User: The target is the HMA domain-containing protein from Campylobacter.

Target sequence: MKKFNLKNLDCANCAAQIEANVAKLDGVNSVSVNFLTTTMKIDFDENRRDEIIEKIKQVIKKLEPDTILEV

Starting antibody Fv: VH: QVHLVQSGAEVKEPGSSVTVSCKASGGDVPINNFSWVRQAPGQGLEWMGGIFAFLSQATSAQRFQGRVTFTADESTTTVYMDLSSLRSDDTAVYYCAREEVSFGRSASSTSRFFLGSWGQGTLVTVSS VL: EIVMTQSPATLSLSSGERATLSCRASRSVGHFLAWYQQKPGQAPRLLIYDAGKRATGFSARFAGSGSGTEFTLTISSLQSEDSAIYYCQQQYSPAKYTFGQGTKVEIK

Backbone model:
């Protein structure tokens, strides 16, 4: 289980959308986005870390371009 | 309020292809995730796959792989389903549905998609 | 693939009776379960999401419950407009949704 900060996450609907879409990504086993703490807790295939992190960043960019995944 | 309007009914020969369009209008209609669901006469609902705009990918159910393609035109807010190599058991009503996300009621709730808005359906009849 | 099994296939009841519809998943789907109502000649309509949250526009007579592999839809006082086919759907396997085969509810 990894934990990442989501800088500039200020929209509850955006948090829900990020969570639901990241859960669809291949290699993601579970994900939770907490809007109040602006954090993502995620379990994913560590052998595909760079690929999955890049896909997460692209999902966030489409949904809320000002939100930054801090790796 | 989102409205999904699908293209009209089609009659097709076996071995041909069909394209069904689904145009989204009204409400908060940015690019979204869409699913396609079909229903043969007198039968239940069958998920075919979808186009997931926020993931920049499409996915099809295994039984349709190699025969179905999902595409989107962002400028017209229209999604398309293309089904090839038609056979008589492809006779069905084809629905598009927009995926919607619920807000969790607590910080520990997770968010998932449900099929909140449905098109009117498109009957595709493949002659035997 | 997660197989969704609904029972009964047909439920014939009098107006005002309590209808109980069951949906069983072949493996745990947590609470990621939706119910849809489909009337003849119409598209399906979302009824219940997240196992027990009722969609806008449906009476409190509709209640969903369950988690894991066992789910129930209850209609507490059956009305004539409730005659429809009801489908459950799991959304636990992201991007690989499956539906139950449906339960037809009819008023005798």
């Amino acid at each position: 289980m990894k934990k990442f900060n989501l800088k500039n996450l200020d929209c509850a609907n955006c948090a829900a959308q990020i969570e639901a879409n990241v859960a669809k990504l291949d290699g993601v086993n579970s994900v939770s986005v907490n809007f109040l703490t602006t954090t993502m807790k995620i379990d994913f295939d560590e052998n595909r870390r760079d690929e999955i992190i890049e896909k997460i960043k692209q999902v966030i960019k489409k949904l809320e371009p000002d939100t930054i995944l801090e790796v | 309020q989102v409205h999904l309007v699908q293209s009209g009914a089609e009659v097709k020969e076996p071995g041909s292809s069909v394209t069904v369009s689904c145009k989204a209008s009204g409400g908060d209609v940015p690019i979204n995730n869409f699913s396609w669901v079909r229903q043969a006469p007198g039968q239940g609902l069958e998920w075919m796959g979808g186009i997931f705009a926020f993931l920049s990918q499409a996915t099809s159910a295994q039984r349709f792989q190699g025969r179905v393609t999902f595409t989107a035109d962002e400028s017209t807010t229209t999604v398309y389903m293309d089904l090839s190599s038609l056979r008589s058991d492809d006779t069905a009503v084809y629905y598009c549905a927009r995926e919607e996300v619920s807000f969790g009621r607590s910080a520990s709730s997770t968010s998932r998609f449900f099929l909140g808005s449905w098109g009117q359906g498109t009957l595709v009849t493949v002659s035997s | 693939e997660i197989v969704m099994t609904q029972s009964p296939a047909t439920l014939s009841l009098s107006s005002g009776e309590r209808a109980t519809l069951s949906c069983r998943a072949s493996r745990s789907v947590g609470h990621f379960l939706a119910w849809y109502q489909q009337k003849p000649g119409q598209a399906p309509r979302l009824l219940i999401y997240d196992a027990g949250k009722r969609a806008t526009g449906f009476s409190a007579r509709f209640a969903g419950s369950g988690s894991g592999t066992e789910f129930t839809l209850t209609i507490s006082s059956l009305q004539s407009e409730d005659s429809a086919i009801y489908y459950c759907q799991q959304q636990y396997s992201p991007a690989k949704y499956t539906f139950g085969q449906g339960t037809k509810v009819e008023i005798k």

Expert: All structures and effects here are computed, from predictions assessed at the binding interface, rather than measured.

User: Numbering each chain sequentially, with H: for heavy, L: for light and no prefix for the target, what does H:T110I in CDR-H3 do?

Expert: It is predicted to be deleterious. The threonine only grazes E19 and V31, and the mutant has no reliable predicted pose, so the cause is unclear. The starting sequence remains the working design.

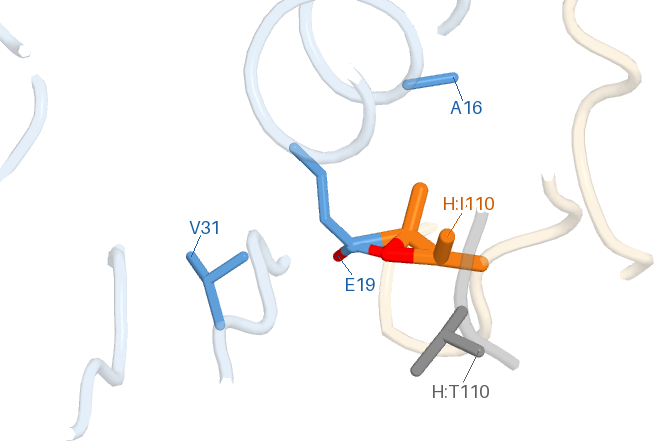
H:T110I near A16, E19 and V31, with the old side chain gray, the new one orange and target residues blue. Throughout, dashed lines are the polar contacts of just the one model drawn; a bond that most other predictions lack is treated as absent in the text.

User: What about L:A95K in CDR-L3?

Expert: The predicted effect is strongly positive, and this mutant becomes the working design. The alanine has no stable contact, whereas lysine lies against K24 and hydrogen-bonds to the backbone of L25 and V28. Its long side chain and charged tip probably suit the carbonyls of this target loop. Elsewhere, H:I31 gains N21, V59 and K62, while H:F54 leaves N21 and L63 and H:A53 loses its hydrogen bond to K62.

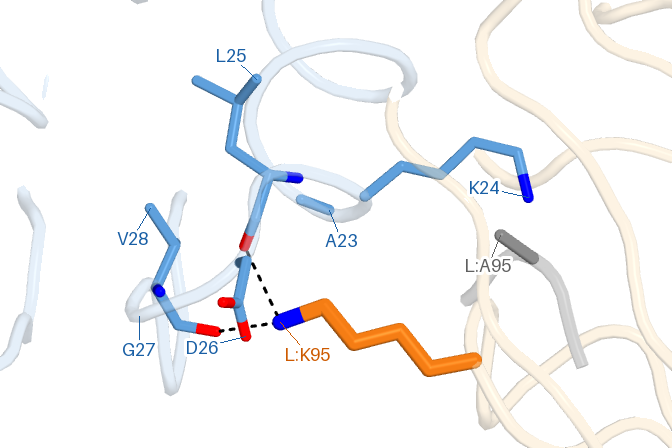
L:A95K beside the target stretch from A23 to V28.

User: And H:F103P in CDR-H3?

Expert: It is predicted to be neutral and is not kept. Phenylalanine rests on A12 and N13, proline on N13 alone, and H:A107 picks up L36. The aromatic ring seems dispensable here.

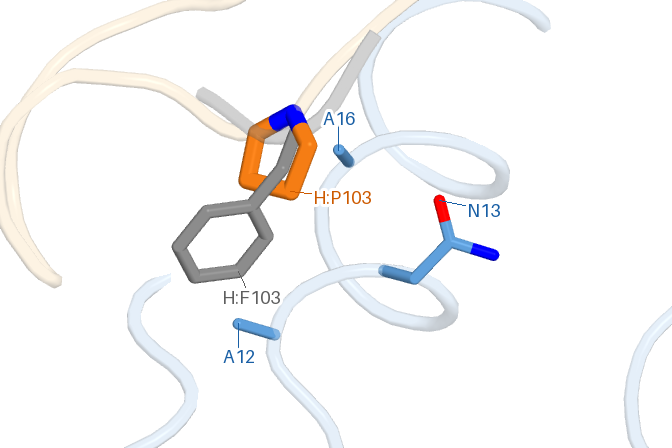
H:F103P with A12, N13 and A16.

User: How do H:N33I in CDR-H1 and H:Q57D in CDR-H2 fare together?

Expert: The pair is predicted to be beneficial, and both join the working design. H:I33 keeps the packing against K24 but gives up the asparagine's hydrogen bond to N21. H:D57 retains the glutamine's contact with L25 and its bond to the D26 backbone, loses the bond to the K24 backbone, and forms a salt bridge with K55, despite the like charge of E51 nearby. H:T59 also gains a hydrogen bond to D26. Charge pairing may help, but neither substitution is tested alone.

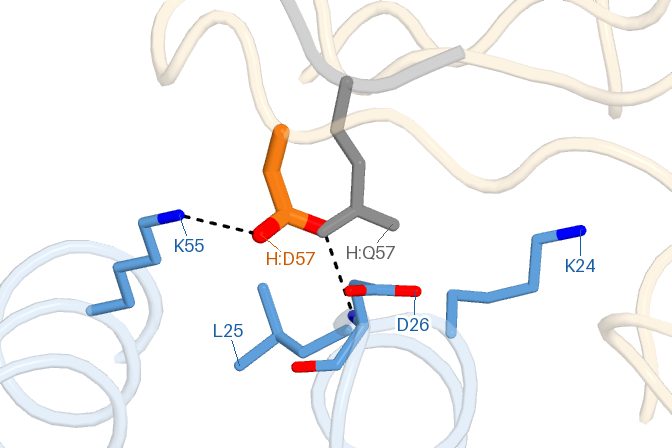
H:Q57D with K24, L25, D26 and K55.

User: What happens with H:F103Y plus H:F113I, both in CDR-H3?

Expert: The predicted effect is strongly negative, so both are dropped. H:Y103 keeps Q17 and trades N13 for A16. H:F113 spans A20, N21 and K24 along a target helix, but isoleucine reaches only K24. Other contacts go too, including L:P94 with A23. Uncovering that helix is a plausible cause, though the pairing prevents assigning blame.

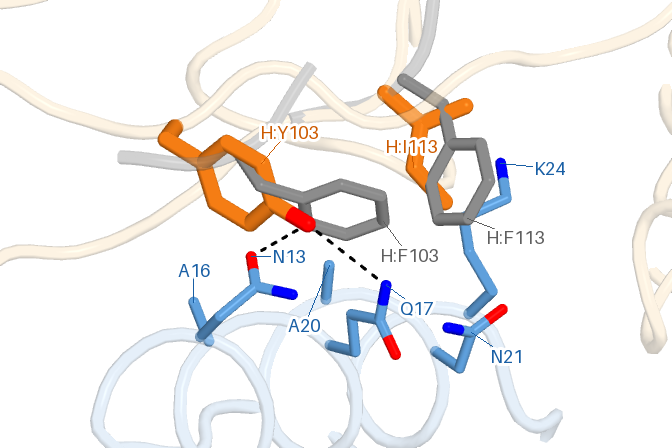
H:F103Y and H:F113I with N13, A16, Q17, A20, N21 and K24.

User: What does H:S109D in the same loop do?

Expert: The prediction is neutral, and serine stays. It skims A16 and E19, while aspartate skims only E19. H:T110 gains E19 and H:A107 loses L36. The new charge may be too peripheral to matter.

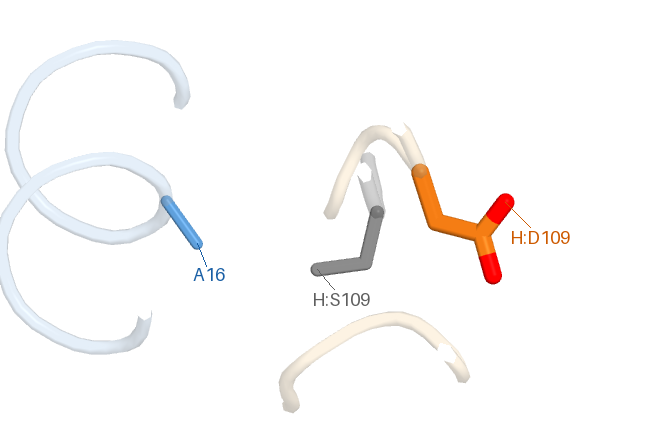
H:S109D near A16.

User: And nearby H:A107P?

Expert: This mutant is predicted to be neutral and is set aside. Alanine touches F35 and L36, and the more rigid proline holds only F35.

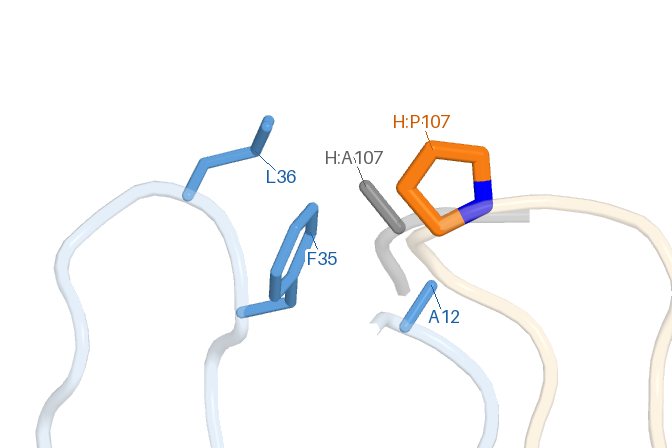
H:A107P with A12, F35 and L36.

User: How about H:A107I?

Expert: Its predicted effect is also negligible, so alanine remains. Isoleucine keeps L36 and loses F35. Taken with proline, this suggests that neither contact is essential and that extra hydrophobic bulk earns little here.

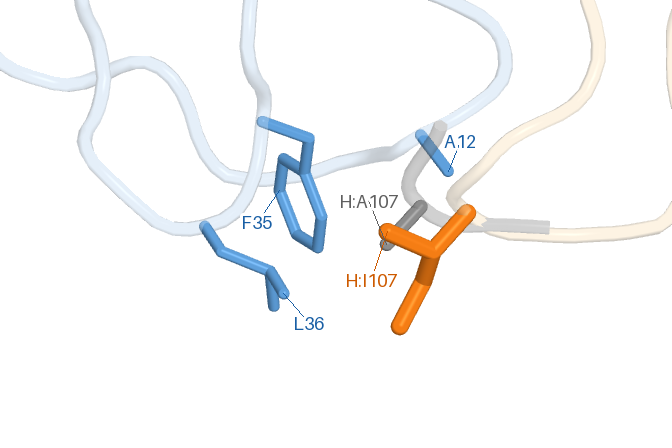
H:A107I with A12, F35 and L36.

User: What is the effect of H:V101F in CDR-H3?

Expert: It is predicted to be beneficial and is carried forward. In the working design, valine hardly reaches A20, whereas phenylalanine lies across A16, Q17 and A20. The small alanines probably leave room for a broad ring to settle on the helix. H:A107 loses L36 in the process.

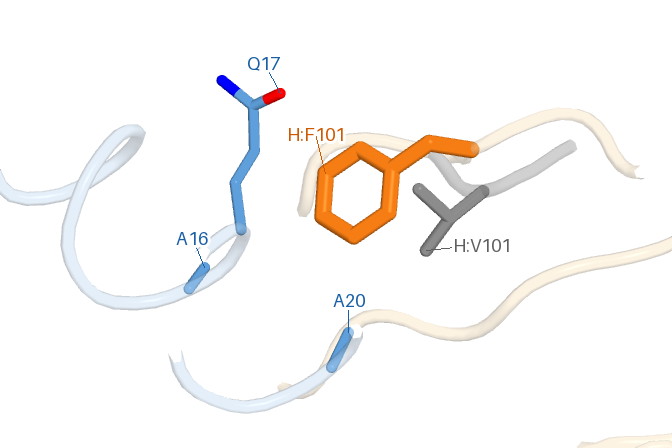
H:V101F with A16, Q17 and A20.

User: And H:S108N, further along that loop?

Expert: No real change is predicted, and the substitution is left out. Neither serine nor asparagine makes lasting contact with the target.

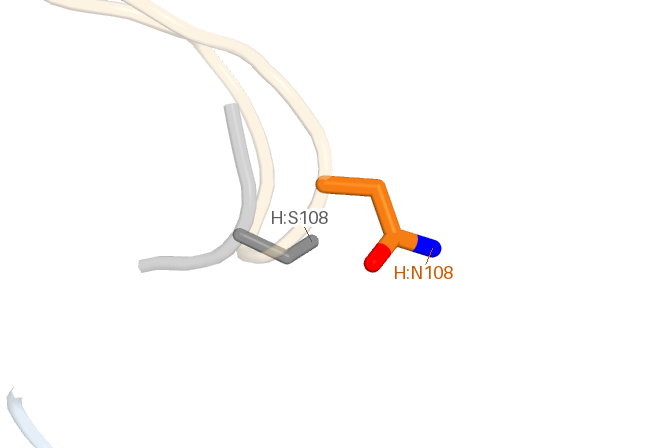
H:S108N, with no target residue close enough to be drawn.

User: What about H:F52M in CDR-H2?

Expert: The predicted effect is positive, and methionine enters the working design. Phenylalanine contacts N21, K24 and L25; methionine keeps N21 and L25 and exchanges K24 for V59. H:I31 also regains N21. A flexible hydrophobic chain may fit between L25 and V59 better than a rigid ring.

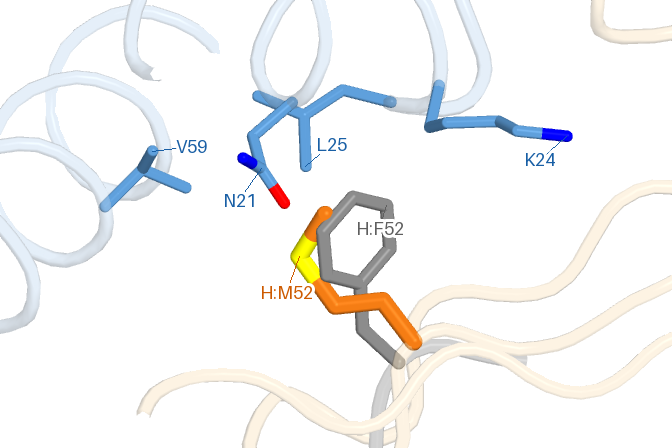
H:F52M with N21, K24, L25 and V59.

User: How does H:L55F in the same loop fare?

Expert: It is predicted to be deleterious, so leucine stays. Both side chains lie against K55 and Q58, and phenylalanine adds V59. However, H:M52 shifts from V59 to K24, H:F54 loses Q58, and H:D57 no longer packs against K55. The ring appears to gain its contact by displacing its neighbours.

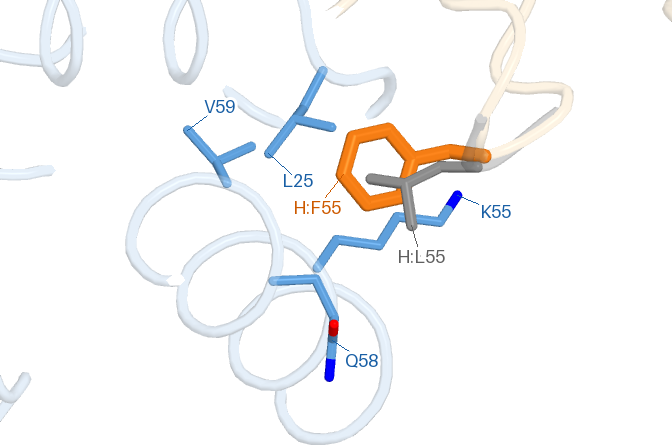
H:L55F with L25, K55, Q58 and V59.

User: What does H:F113Y do?

Expert: It comes out neutral in the predictions and is not adopted. Tyrosine preserves the ring's coverage of A20, N21 and K24 and adds a hydrogen bond to N21. That bond may only repay the cost of taking the hydroxyl out of water.

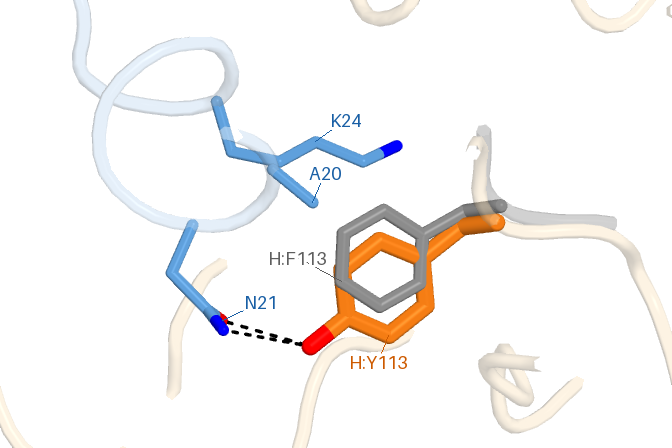
H:F113Y with A20, N21 and K24.

User: And H:F103T?

Expert: The predicted effect is neutral, leaving the working design unchanged. Phenylalanine now rests on N13 and Q17, which threonine only brushes, so this packing seems to contribute little.

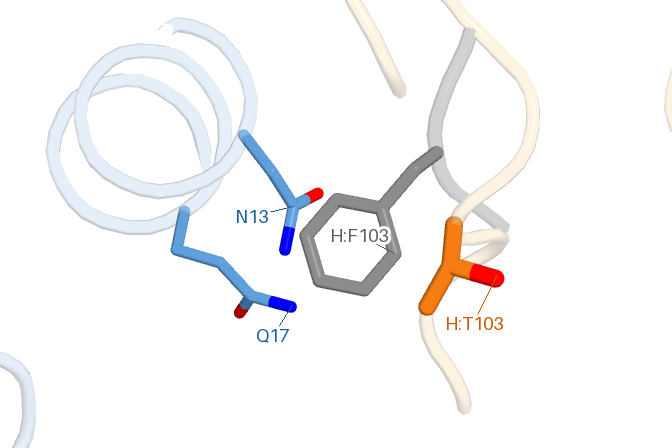
H:F103T with N13 and Q17.

User: What about H:S109N?

Expert: It is predicted to be neutral and is passed over. Serine has no stable contact at this stage, asparagine just reaches E19, and H:I31 loses N21. As with aspartate, the position seems to lie outside the main interface.

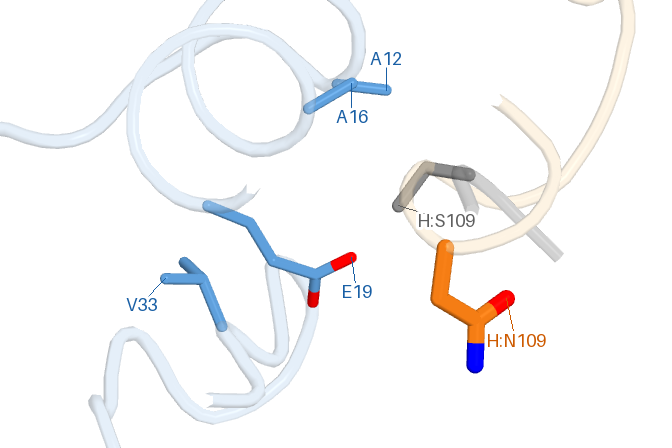
H:S109N with A12, A16, E19 and V33.

User: How does H:P30V in CDR-H1 turn out?

Expert: The prediction shows little difference, so proline is retained. Valine keeps the contact with L63 and adds K62, but neighbouring H:I31 loses N21 and V59. The gain and losses may offset each other.

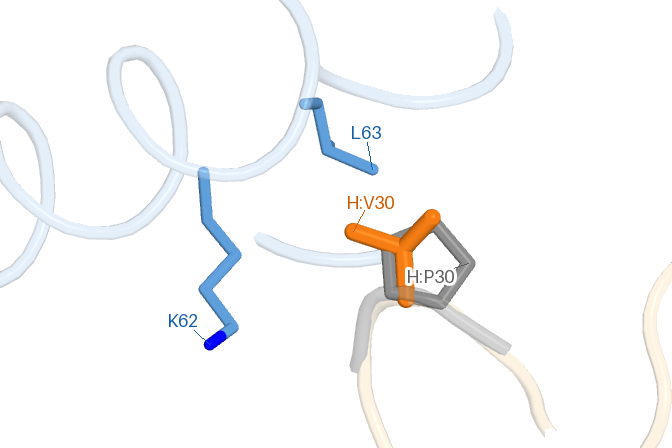
H:P30V with K62 and L63.

User: And H:I31V next to it?

Expert: This mutant is predicted to be neutral, and isoleucine stays. The shorter valine holds K62 and L63 but no longer reaches N21 or V59. Evidently the model tolerates that loss, perhaps because H:M52 covers the same target residues.

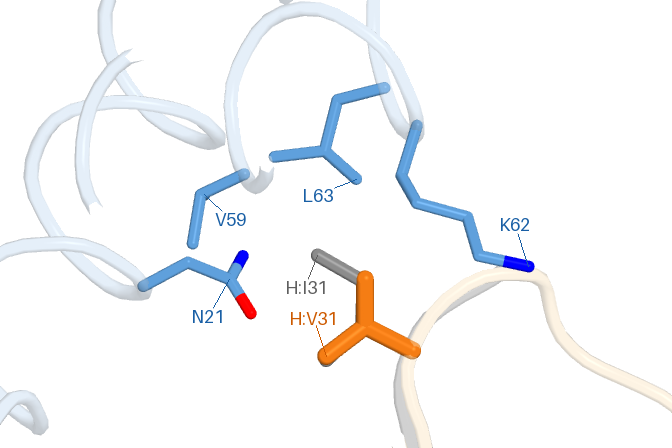
H:I31V with N21, V59, K62 and L63.

User: What does H:F103P do in the current working design?

Expert: Its predicted effect is again neutral, and it is not kept. Proline gives up the contacts with N13 and Q17 and makes no steady ones of its own, further suggesting that this position matters little.

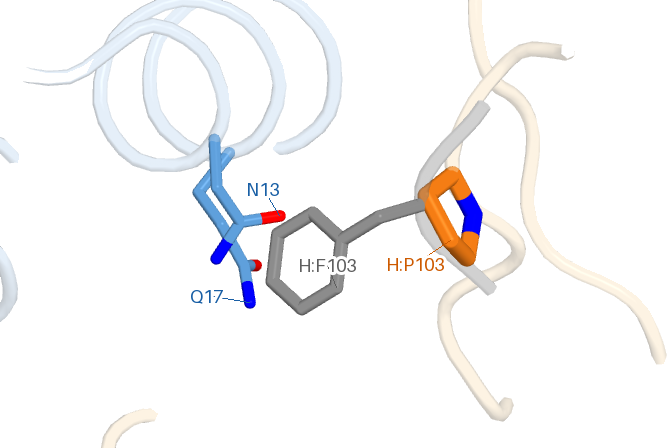
H:F103P with N13 and Q17.

User: Which design is best overall?

Expert: The working design, carrying L:A95K, H:N33I, H:Q57D, H:V101F and H:F52M. It is predicted to be far better than the start, with a confidently modelled interface.

Final sequence: VH: QVHLVQSGAEVKEPGSSVTVSCKASGGDVPINIFSWVRQAPGQGLEWMGGIMAFLSDATSAQRFQGRVTFTADESTTTVYMDLSSLRSDDTAVYYCAREEFSFGRSASSTSRFFLGSWGQGTLVTVSS VL: EIVMTQSPATLSLSSGERATLSCRASRSVGHFLAWYQQKPGQAPRLLIYDAGKRATGFSARFAGSGSGTEFTLTISSLQSEDSAIYYCQQQYSPKKYTFGQGTKVEIK

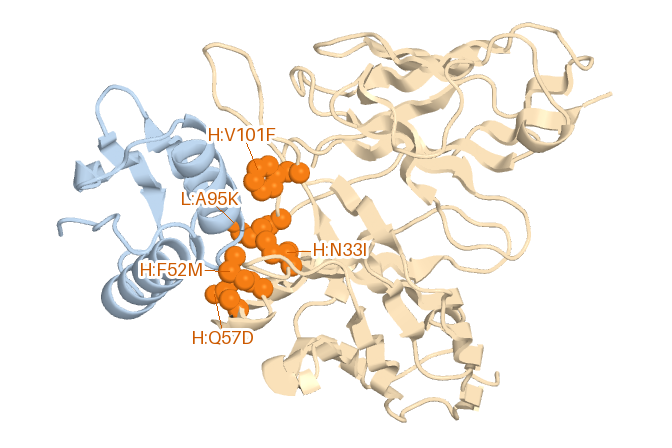
The whole final complex, with the target pale blue, the binder pale orange and side chains that differ from the start as orange spheres.

User: What does this target want from a binder?

Expert: The predictions favor a binder centred on K24 and the loop after it. Lysine at L:95 gives the largest predicted gain and, in the final model, hydrogen-bonds to the backbone of A23, L25 and V28. K24 itself is held by a salt bridge from H:E99, hydrogen bonds from L:Y97 and the L:P94 backbone, and packing from H:I33.

Along the helix leading to K24, they favor aromatic rings: phenylalanine or tyrosine at H:113 over A20, N21 and K24, and phenylalanine at H:101, which retains only Q17 in the final model. Toward the helix bearing V59, they favor aliphatic side chains, with methionine at H:52, leucine at H:55 and isoleucine or valine at H:31. Acidic residues pair with that helix's lysines, H:D57 with K55 and framework H:E74 with K62, though neither bridge is tested alone.

The predictions argue against phenylalanine at H:55, the H:F103Y and H:F113I combination and, less certainly, isoleucine at H:110. The single substitutions tried at H:30, H:103 and H:107 to H:109 make little predicted difference, even when they add or remove a contact.